# Shaping a minibinder against 4a-hydroxytetrahydrobiopterin dehydratase

The target is 4a-hydroxytetrahydrobiopterin dehydratase from Bacteroidota, and the sequence used here may be one domain of it. The binding site combines a largely hydrophobic helix face, flanked by charged residues, with a neighboring strand and its loops.

Target sequence: MERILQKQWEEKDKKLYKAVIFKDFQEAFLFMIRVAFLAEKNNHHPKWTNEWNKVEIWLYTHDAGDVVTEKDRNLAKEIDKLLEVEIR

The starting design is a 76-residue minibinder: SLKFKNVNTKKDKKKAKKFLKFIKKTIRKVKKELDGEDMSDDEVEEFIDRSLGKDVVVDLGLDGGKPSLEFPDPNQ

Predicted structure:
């Protein structure tokens, strides 16, 4: 069983937060590149970090005063589509 | 552009160069998957700066850790 563990987006400190764990660095990096292309298409980029197979993502809108807007919520939905998350 | 952390030796520089090739290969692969198009060397470099962010710091784990990437805050 090689499922990627997925957590729901957490709204905290006026930001949407998600951490994603992948099988290895290659999978994490492929995901980040796919998100980068989504961000370019939407002209809206996340703050993120990577440590090996872990990617952390913060979504917020600086021009709106560092708070969550619909731009962030839409990007979050598109990111979730990249992740085949089974939630029961 | 990309900056590499704790790159001190000739071996370290070779690892950084290999990793940069891996990054560029991955970007081209994803672009091909999405649009069926290739990217020039200049387009790949512009994508790195624009979409991954300027001054991304790469930690290759040369001091005993695992590889990681640190990204600056992008425009929202």
């Amino acid at each position: 069983m090689e499922r990627i563990l997925q957590k729901q987006w957490e709204e905290k400190d006026k930001k949407l937060y998600k951490a994603v764990i992948f099988k290895d660095f290659q999978e994490a990096f492929l995901f980040m590149i796919r998100v980068a292309f989504l961000a370019e298409k939407n002209n809206h980029h996340p703050k993120w970090t990577n440590e090996w197979n872990k990617v952390e993502i913060w979504l917020y809108t600086h021009d709106a005063g560092d708070v969550v807007t619909e731009k962030d919520r839409n990007l979050a939905k598109e990111i979730d589509k990249l992740l085949e998350v089974e939630i029961r | 552009s990309l900056k590499f952390k704790n790159v001190n030796t000739k071996k370290d520089k070779k690892k950084a160069k290999k990793f940069l090739k891996f990054i560029k290969k991955t970007i081209r692969k994803v672009k091909k998957e999405l649009d069926g198009e290739d990217m020039s060397d200049d387009e790949v470099e512009e994508f790195i700066d624009r979409s991954l962010g300027k001054d991304v710091v790469v930690d290759l784990g040369l001091d005993g850790g695992k590889p990681s990437l640190e990204f600056p805050d992008p425009n929202q």

All structures and binding outcomes here are computed, not measured.

The binder lays its first and second helices against the target helix, while its third strand makes backbone hydrogen bonds with the target strand. A script picks the substitutions, and each mutant is built on the incumbent, meaning the best design so far. Substitutions carry forward only when a mutant is predicted to beat it.

## The helix face around target F37

The first mutant is I27V. Binder I27, in the first helix, rests against target I33 and F37. The variant's predicted grip on the target is no tighter or looser than before. Valine reaches both partners, which suggests that isoleucine's extra carbon adds little here.

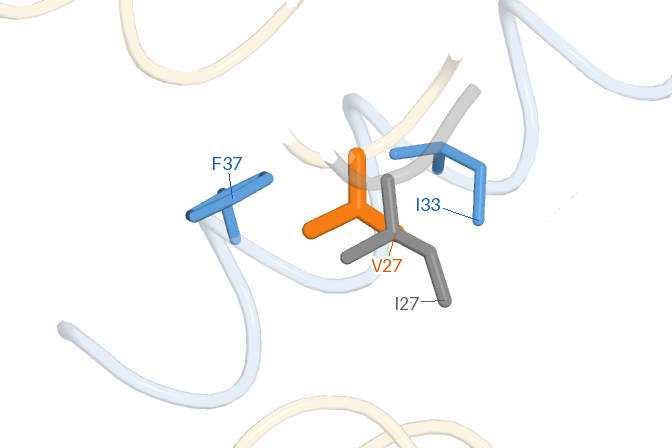
I27V beside target I33 and F37, with the old side chain in gray, the new one in orange and target residues in blue. The close-ups each come from a single predicted structure, whose polar contacts are dashed; the discussion ignores those that don't recur across predictions.

F47I changes the second helix, where the binder's phenylalanine covers target A36, F37 and E40. Computationally, this mutant binds comparably to the incumbent. Isoleucine retains only F37, but binder R50 settles against target E40 and binder S68 gains a hydrogen bond to the backbone of target W52. These gains may offset the missing ring.

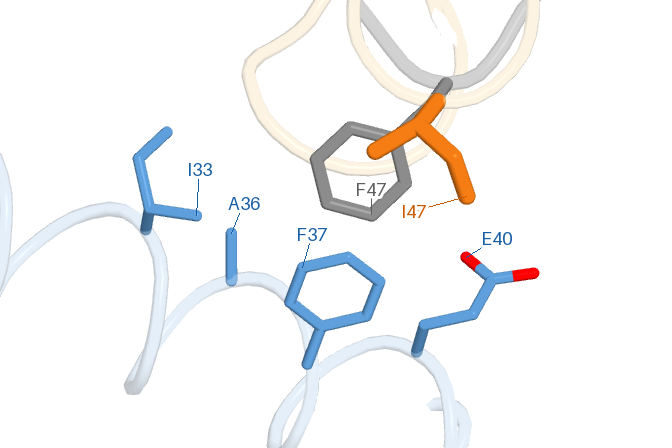
F47I with target I33, A36, F37 and E40.

I27A/F47I alters both positions, which between them touch target I33, A36, F37 and E40. Its affinity is estimated to be lower than the incumbent's. Each new side chain reaches only F37, though contacts appear elsewhere, including binder M39 against that same ring. Since F47I alone is tolerated, the likely cost is shrinking position 27 to alanine, or thinning both positions at once.

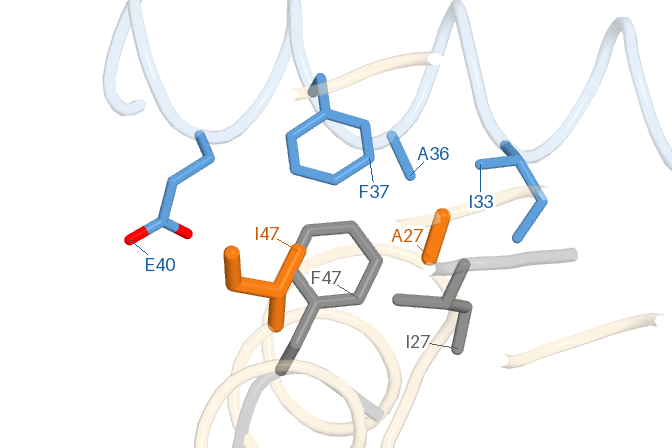
I27A/F47I with target I33, A36, F37 and E40.

## The binder's tail and third strand

Q76R replaces the binder's last residue, which only grazes target H62. The modelled grip is about the same as before. Arginine finds no lasting partner, and although binder R50 draws against target E40, the tip of the tail seems to contribute little.

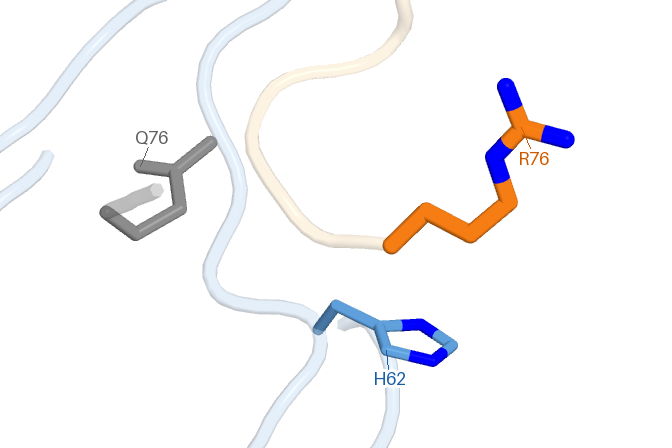
Q76R near target H62, with the old binder overlaid on the new pose.

S68H/Q76S changes that same tip along with binder S68, a strand residue lying against target E51. In the calculations, it binds about as well as the incumbent. H68 touches target N50 as well as E51, while S76 brushes target H44, H45, Y60, T61 and H62. These extra contacts are probably too light to matter.

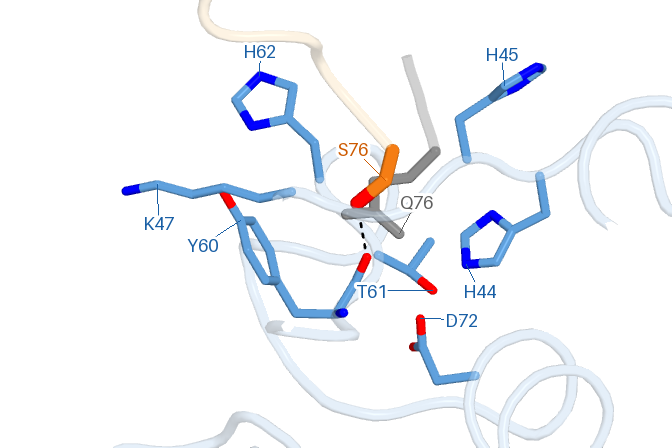
Q76S among target H44, H45, K47, Y60, T61, H62 and D72.

## The second helix and its neighbors

In K31N/L52I, the old binder lysine leans on target F37, and the old leucine sits against target I33 and W48. Estimated affinity is close to the incumbent's. N31 still meets F37, while I52 keeps I33 but lets go of W48. An aliphatic side chain of the same size appears acceptable at position 52, at least in this pairing.

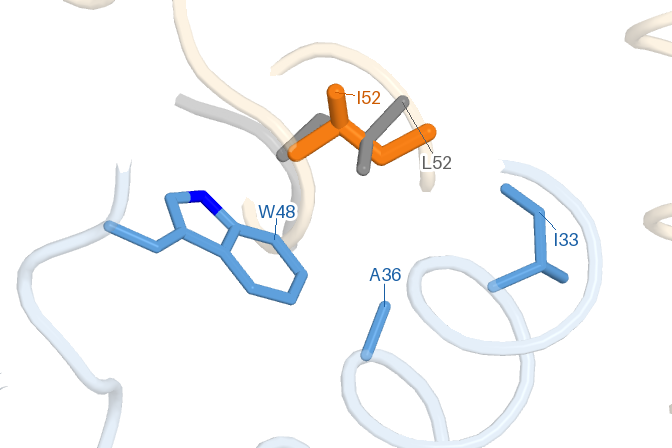
L52I with target I33, A36 and W48.

S51A removes a hydroxyl from the second helix, where the serine touches target A36 and hydrogen bonds to target E40. The predicted grip is tighter than before, and the S51A mutant becomes the incumbent. Alanine nestles against both A36 and E40, and binder R50 now lies against E40 in addition to forming a salt bridge with it.

Why would losing a hydrogen bond help? Alanine favors helices more than serine does, and a partly buried hydroxyl must give up its bonds to water. A plain methyl group may simply be the cheaper fit opposite A36.

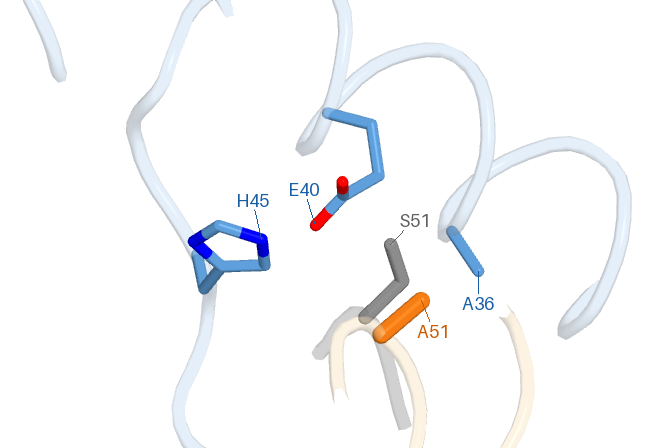
S51A with target A36, E40 and H45.

L69Y falls in the third strand, where the leucine contacts target F25 and F29 and its backbone hydrogen bonds to target N50. Computationally, the mutant binds less favorably than the incumbent. Tyrosine keeps both aromatic partners and lies against N50, with a backbone bond to it, but binder L52 loses target I33. The larger, more polar ring may nudge the adjacent packing out of place.

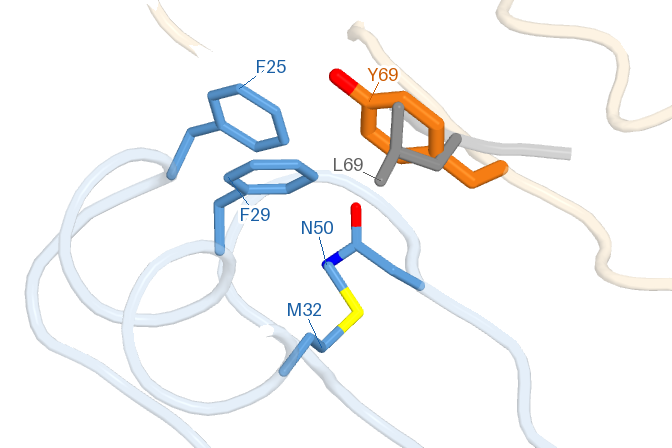
L69Y with target F25, F29, M32 and N50.

F47I/R50K replaces the binder ring that spans target A36, F37 and E40, plus the arginine paired with E40. Its affinity is estimated to fall below the incumbent's. I47 reaches only F37, K50 touches E40 without a salt bridge, and binder A51 loses E40 too. A weaker hold on that glutamate is a plausible cause, although neither substitution is tested alone alongside A51.

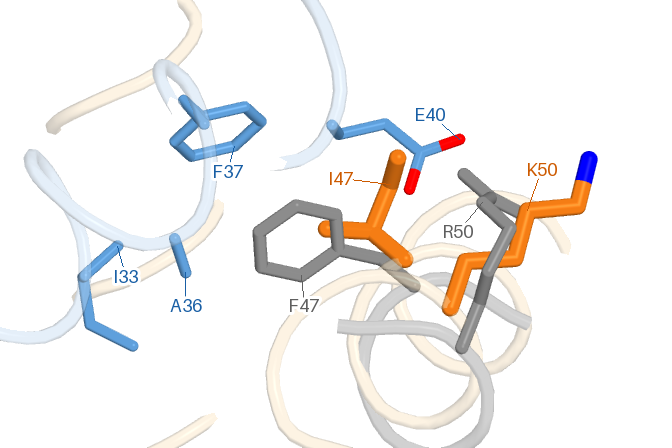
F47I/R50K with target I33, A36, F37 and E40.

## Along the target helix, from F25 to E40

T26M/K31V modifies the first helix, where binder T26 fits among target F29, L30 and I33, and binder K31 meets target F37. The predicted grip is far looser than before. V31 keeps F37, but M26 touches only L30. Binder F22 also loses target F29, and binder I27 and V30 lose F37. Methionine may be too long for threonine's niche, shifting the whole helix, though the valine could share the blame.

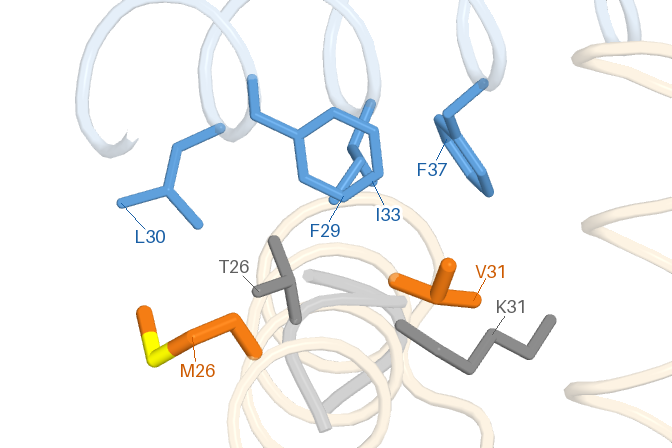
T26M/K31V with target F29, L30, I33 and F37.

F22M/V30L swaps a binder ring that touches target F25, Q26 and F29, and a valine that touches target I33, R34 and F37. Its computed binding compares unfavorably with the incumbent's. The new leucine adds target L30, but M22 makes no stable contact, and binder T26 comes away from F29, L30 and I33. Losing the ring, adding bulk farther along, or both may lift the helix.

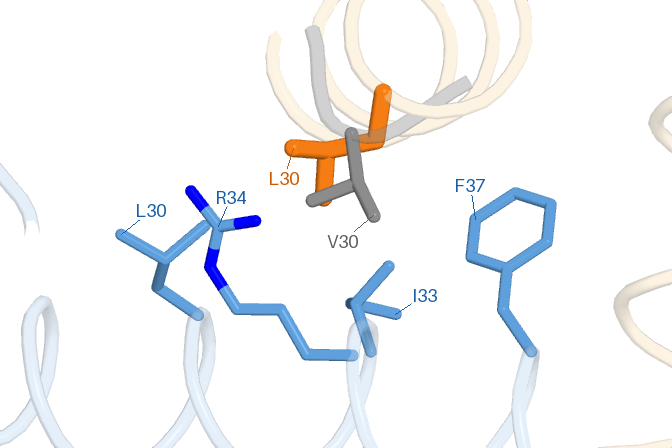
Binder substitution V30L with target L30, I33, R34 and F37.

R50P exchanges the second-helix arginine that lies along target E40 and forms a salt bridge with it. Estimated affinity is lower than the incumbent's. Proline still touches E40, and its backbone hydrogen bonds to target H45, but the charge pair is gone and binder A51 loses E40. This echoes F47I/R50K, and proline may also strain the helix.

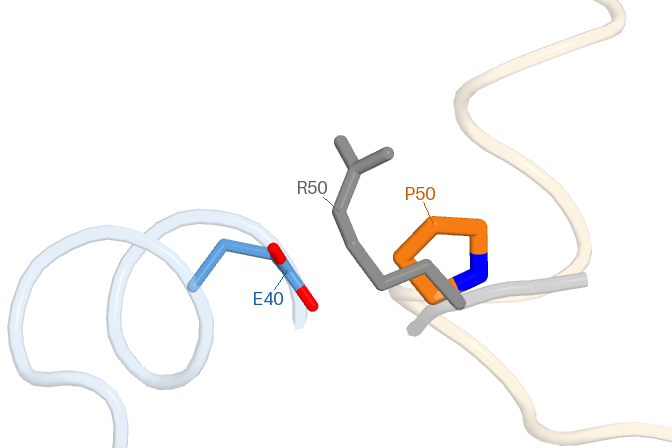
R50P beside target E40.

## Around target M32, I33 and W48

E70T/F71L sits where the third strand turns into a loop. Binder E70 has no stable target partner, while F71 rests on target M32 and W48. The modelled grip is tighter than before, so this mutant, which retains S51A, becomes the incumbent.

T70 also has no lasting contact, L71 keeps M32 and W48, and binder N75 gains target H62. Leucine may let the loop settle more closely, and threonine generally suits strands. Neither substitution is tested alone, so the credit belongs to the pair.

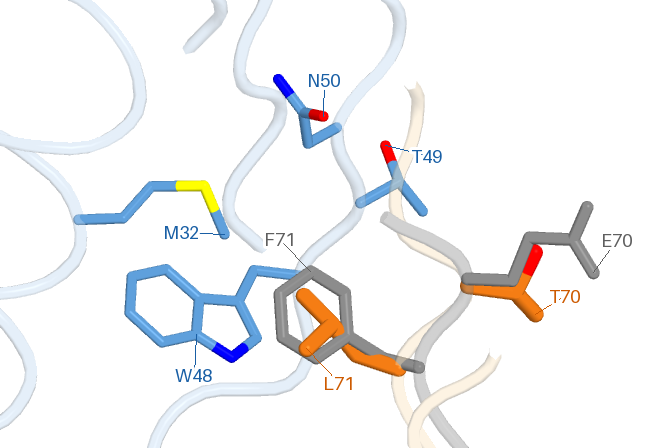
E70T/F71L with target M32, W48, T49 and N50.

F47L/P72A changes the binder ring over target A36, F37 and E40, together with a loop proline that has no regular target partner. Computationally, it binds much less favorably than the incumbent. L47 keeps F37 and E40 but loses A36, and A72 stays unengaged. Binder F22 and A51 part from target F25 and E40 respectively, and binder S68 loses its bond to target W52. Since F47I was tolerated in the starting design, leucine's shape or a floppier loop may matter more than the missing ring.

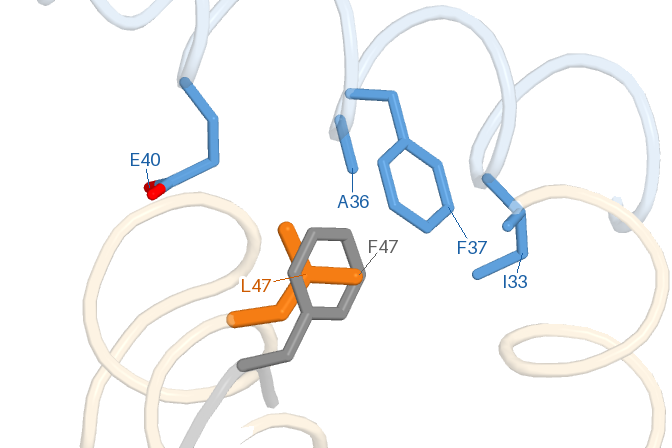
F47L with target I33, A36, F37 and E40.

L52F puts an aromatic ring where the binder's leucine meets target I33 and W48. Its affinity is estimated to be far lower than the incumbent's. Phenylalanine keeps both partners and adds target F29 and M32, but binder F22 loses target F25, and binder T26 loses target F29 and L30. The ring seems to win its contacts by crowding out the first helix.

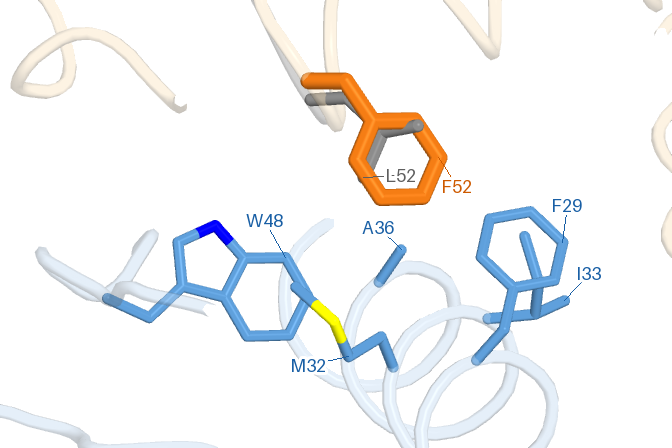
L52F with target F29, M32, I33, A36 and W48.

I27V returns on the current incumbent, again trimming the binder residue that faces target I33 and F37. The predicted grip is essentially unchanged. Valine holds both contacts, and although binder L52 slips off I33, the small trim again appears tolerable.

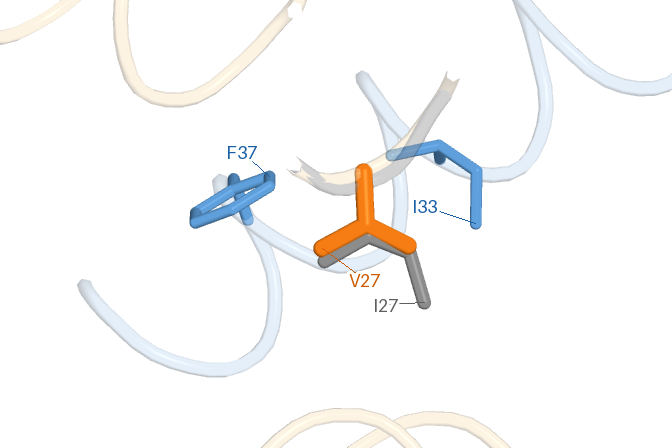
I27V with target I33 and F37.

N6K/L52F pairs a change at a binder loop residue that has no steady target contact with replacement of the leucine against target I33 and W48. In the calculations, it binds far less favorably than the incumbent. K6 finds no partner. F52 again spreads onto target F29 and M32, while binder F22 loses target F25 and F29, and binder T26 loses F29. Crowding at position 52 is probably explanation enough.

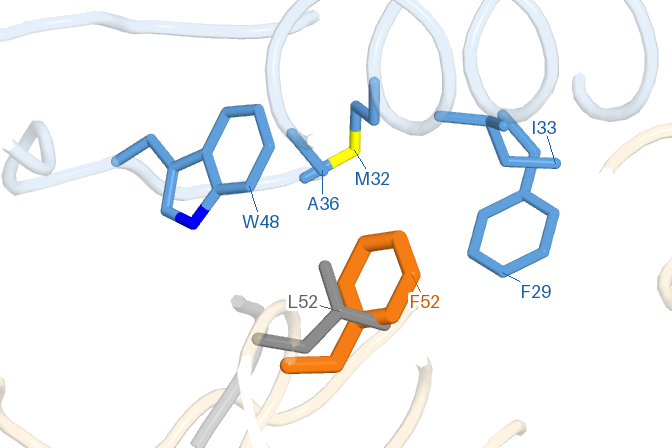
L52F, from N6K/L52F, with target F29, M32, I33, A36 and W48.

I27V/L52F changes two binder residues that share target I33, with I27 also touching target F37 and L52 touching target W48. Estimated affinity is below the incumbent's. V27 keeps its partners and F52 adds target F29 and M32, but binder F22, A51 and S68 lose their links to target F25, E40 and W52 respectively. The drop is milder than with L52F alone, so valine may make a little room for the ring.

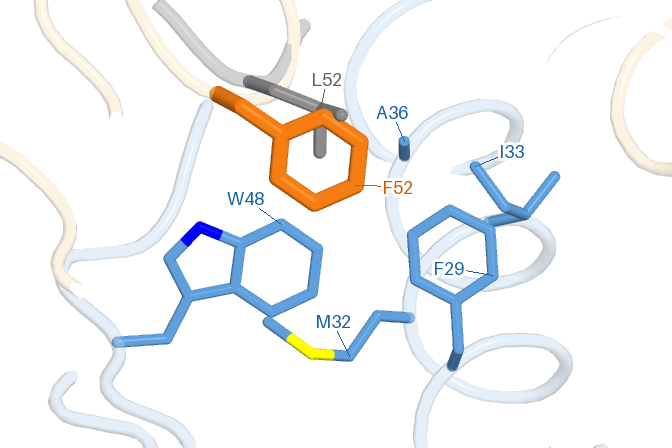
L52F, from I27V/L52F, with target F29, M32, I33, A36 and W48.

L52F/D55G replaces the same leucine beside target I33 and W48, along with an aspartate in the binder's second strand that has no stable target contact. The predicted grip is looser than before. F52 touches target M32, I33 and W48, and G55 remains unengaged. Binder L71 loses M32, while A51 and S68 lose target E40 and W52 respectively. The ring again seems to displace other contacts, though they do not explain why glycine softens the penalty.

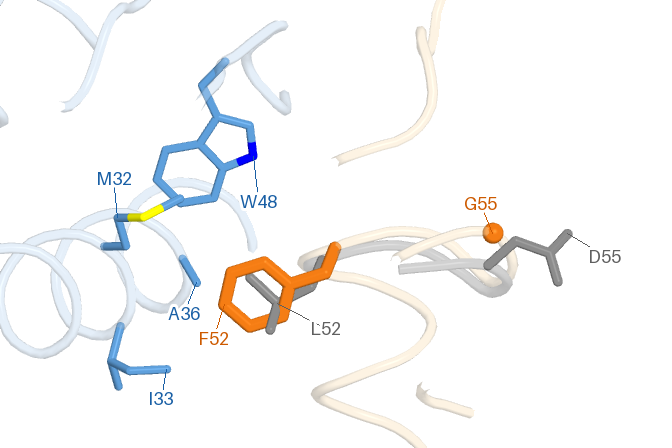
L52F/D55G with target M32, I33, A36 and W48.

## The whole interface

The best design overall carries S51A/E70T/F71L. It is predicted to bind far better than the starting design, and its interface is modelled with confidence.

Final sequence: SLKFKNVNTKKDKKKAKKFLKFIKKTIRKVKKELDGEDMSDDEVEEFIDRALGKDVVVDLGLDGGKPSLTLPDPNQ

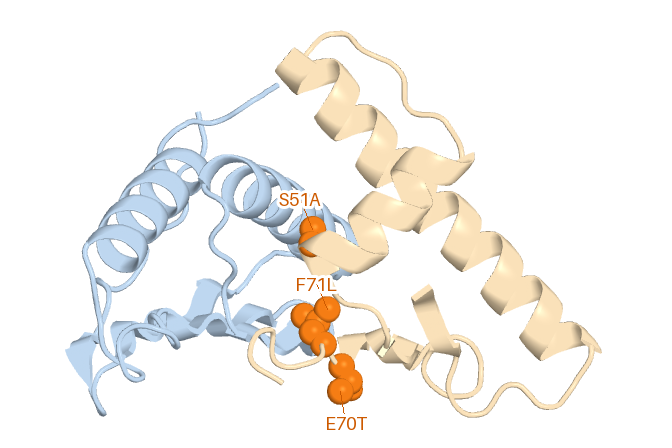
The final complex, with the target in pale blue, the binder in pale orange and side chains that differ from the start as orange spheres.

The predictions favor a closely fitted, mostly hydrophobic cover for the target helix. Binder F19, F22 and I23 gather around target F25 and F29, compact T26 fits against target F29, L30 and I33, and binder I27, V30, L34 and F47 surround target F37. Salt bridges flank this patch, from binder E33 to target R34 and from binder R50 to target E40. Beside that arginine, position 51 does better with alanine than serine.

Along the target strand, the favored design has backbone hydrogen bonds from binder P67 and L69 to target W52 and N50 respectively. Leucines at binder positions 52, 69 and 71 fill the neighboring hydrophobic surface, the last in company with T70, and binder N75 reaches target Y60 and H62.

The predictions argue against phenylalanine at binder position 52, tyrosine at 69 and giving up the R50 salt bridge. Paired substitutions also suggest caution about enlarging T26 or V30, cutting I27 to alanine, or replacing F22, F47 or P72. Above all, they favor side chains that fit without displacing their neighbors, even when a larger one would touch more of the target.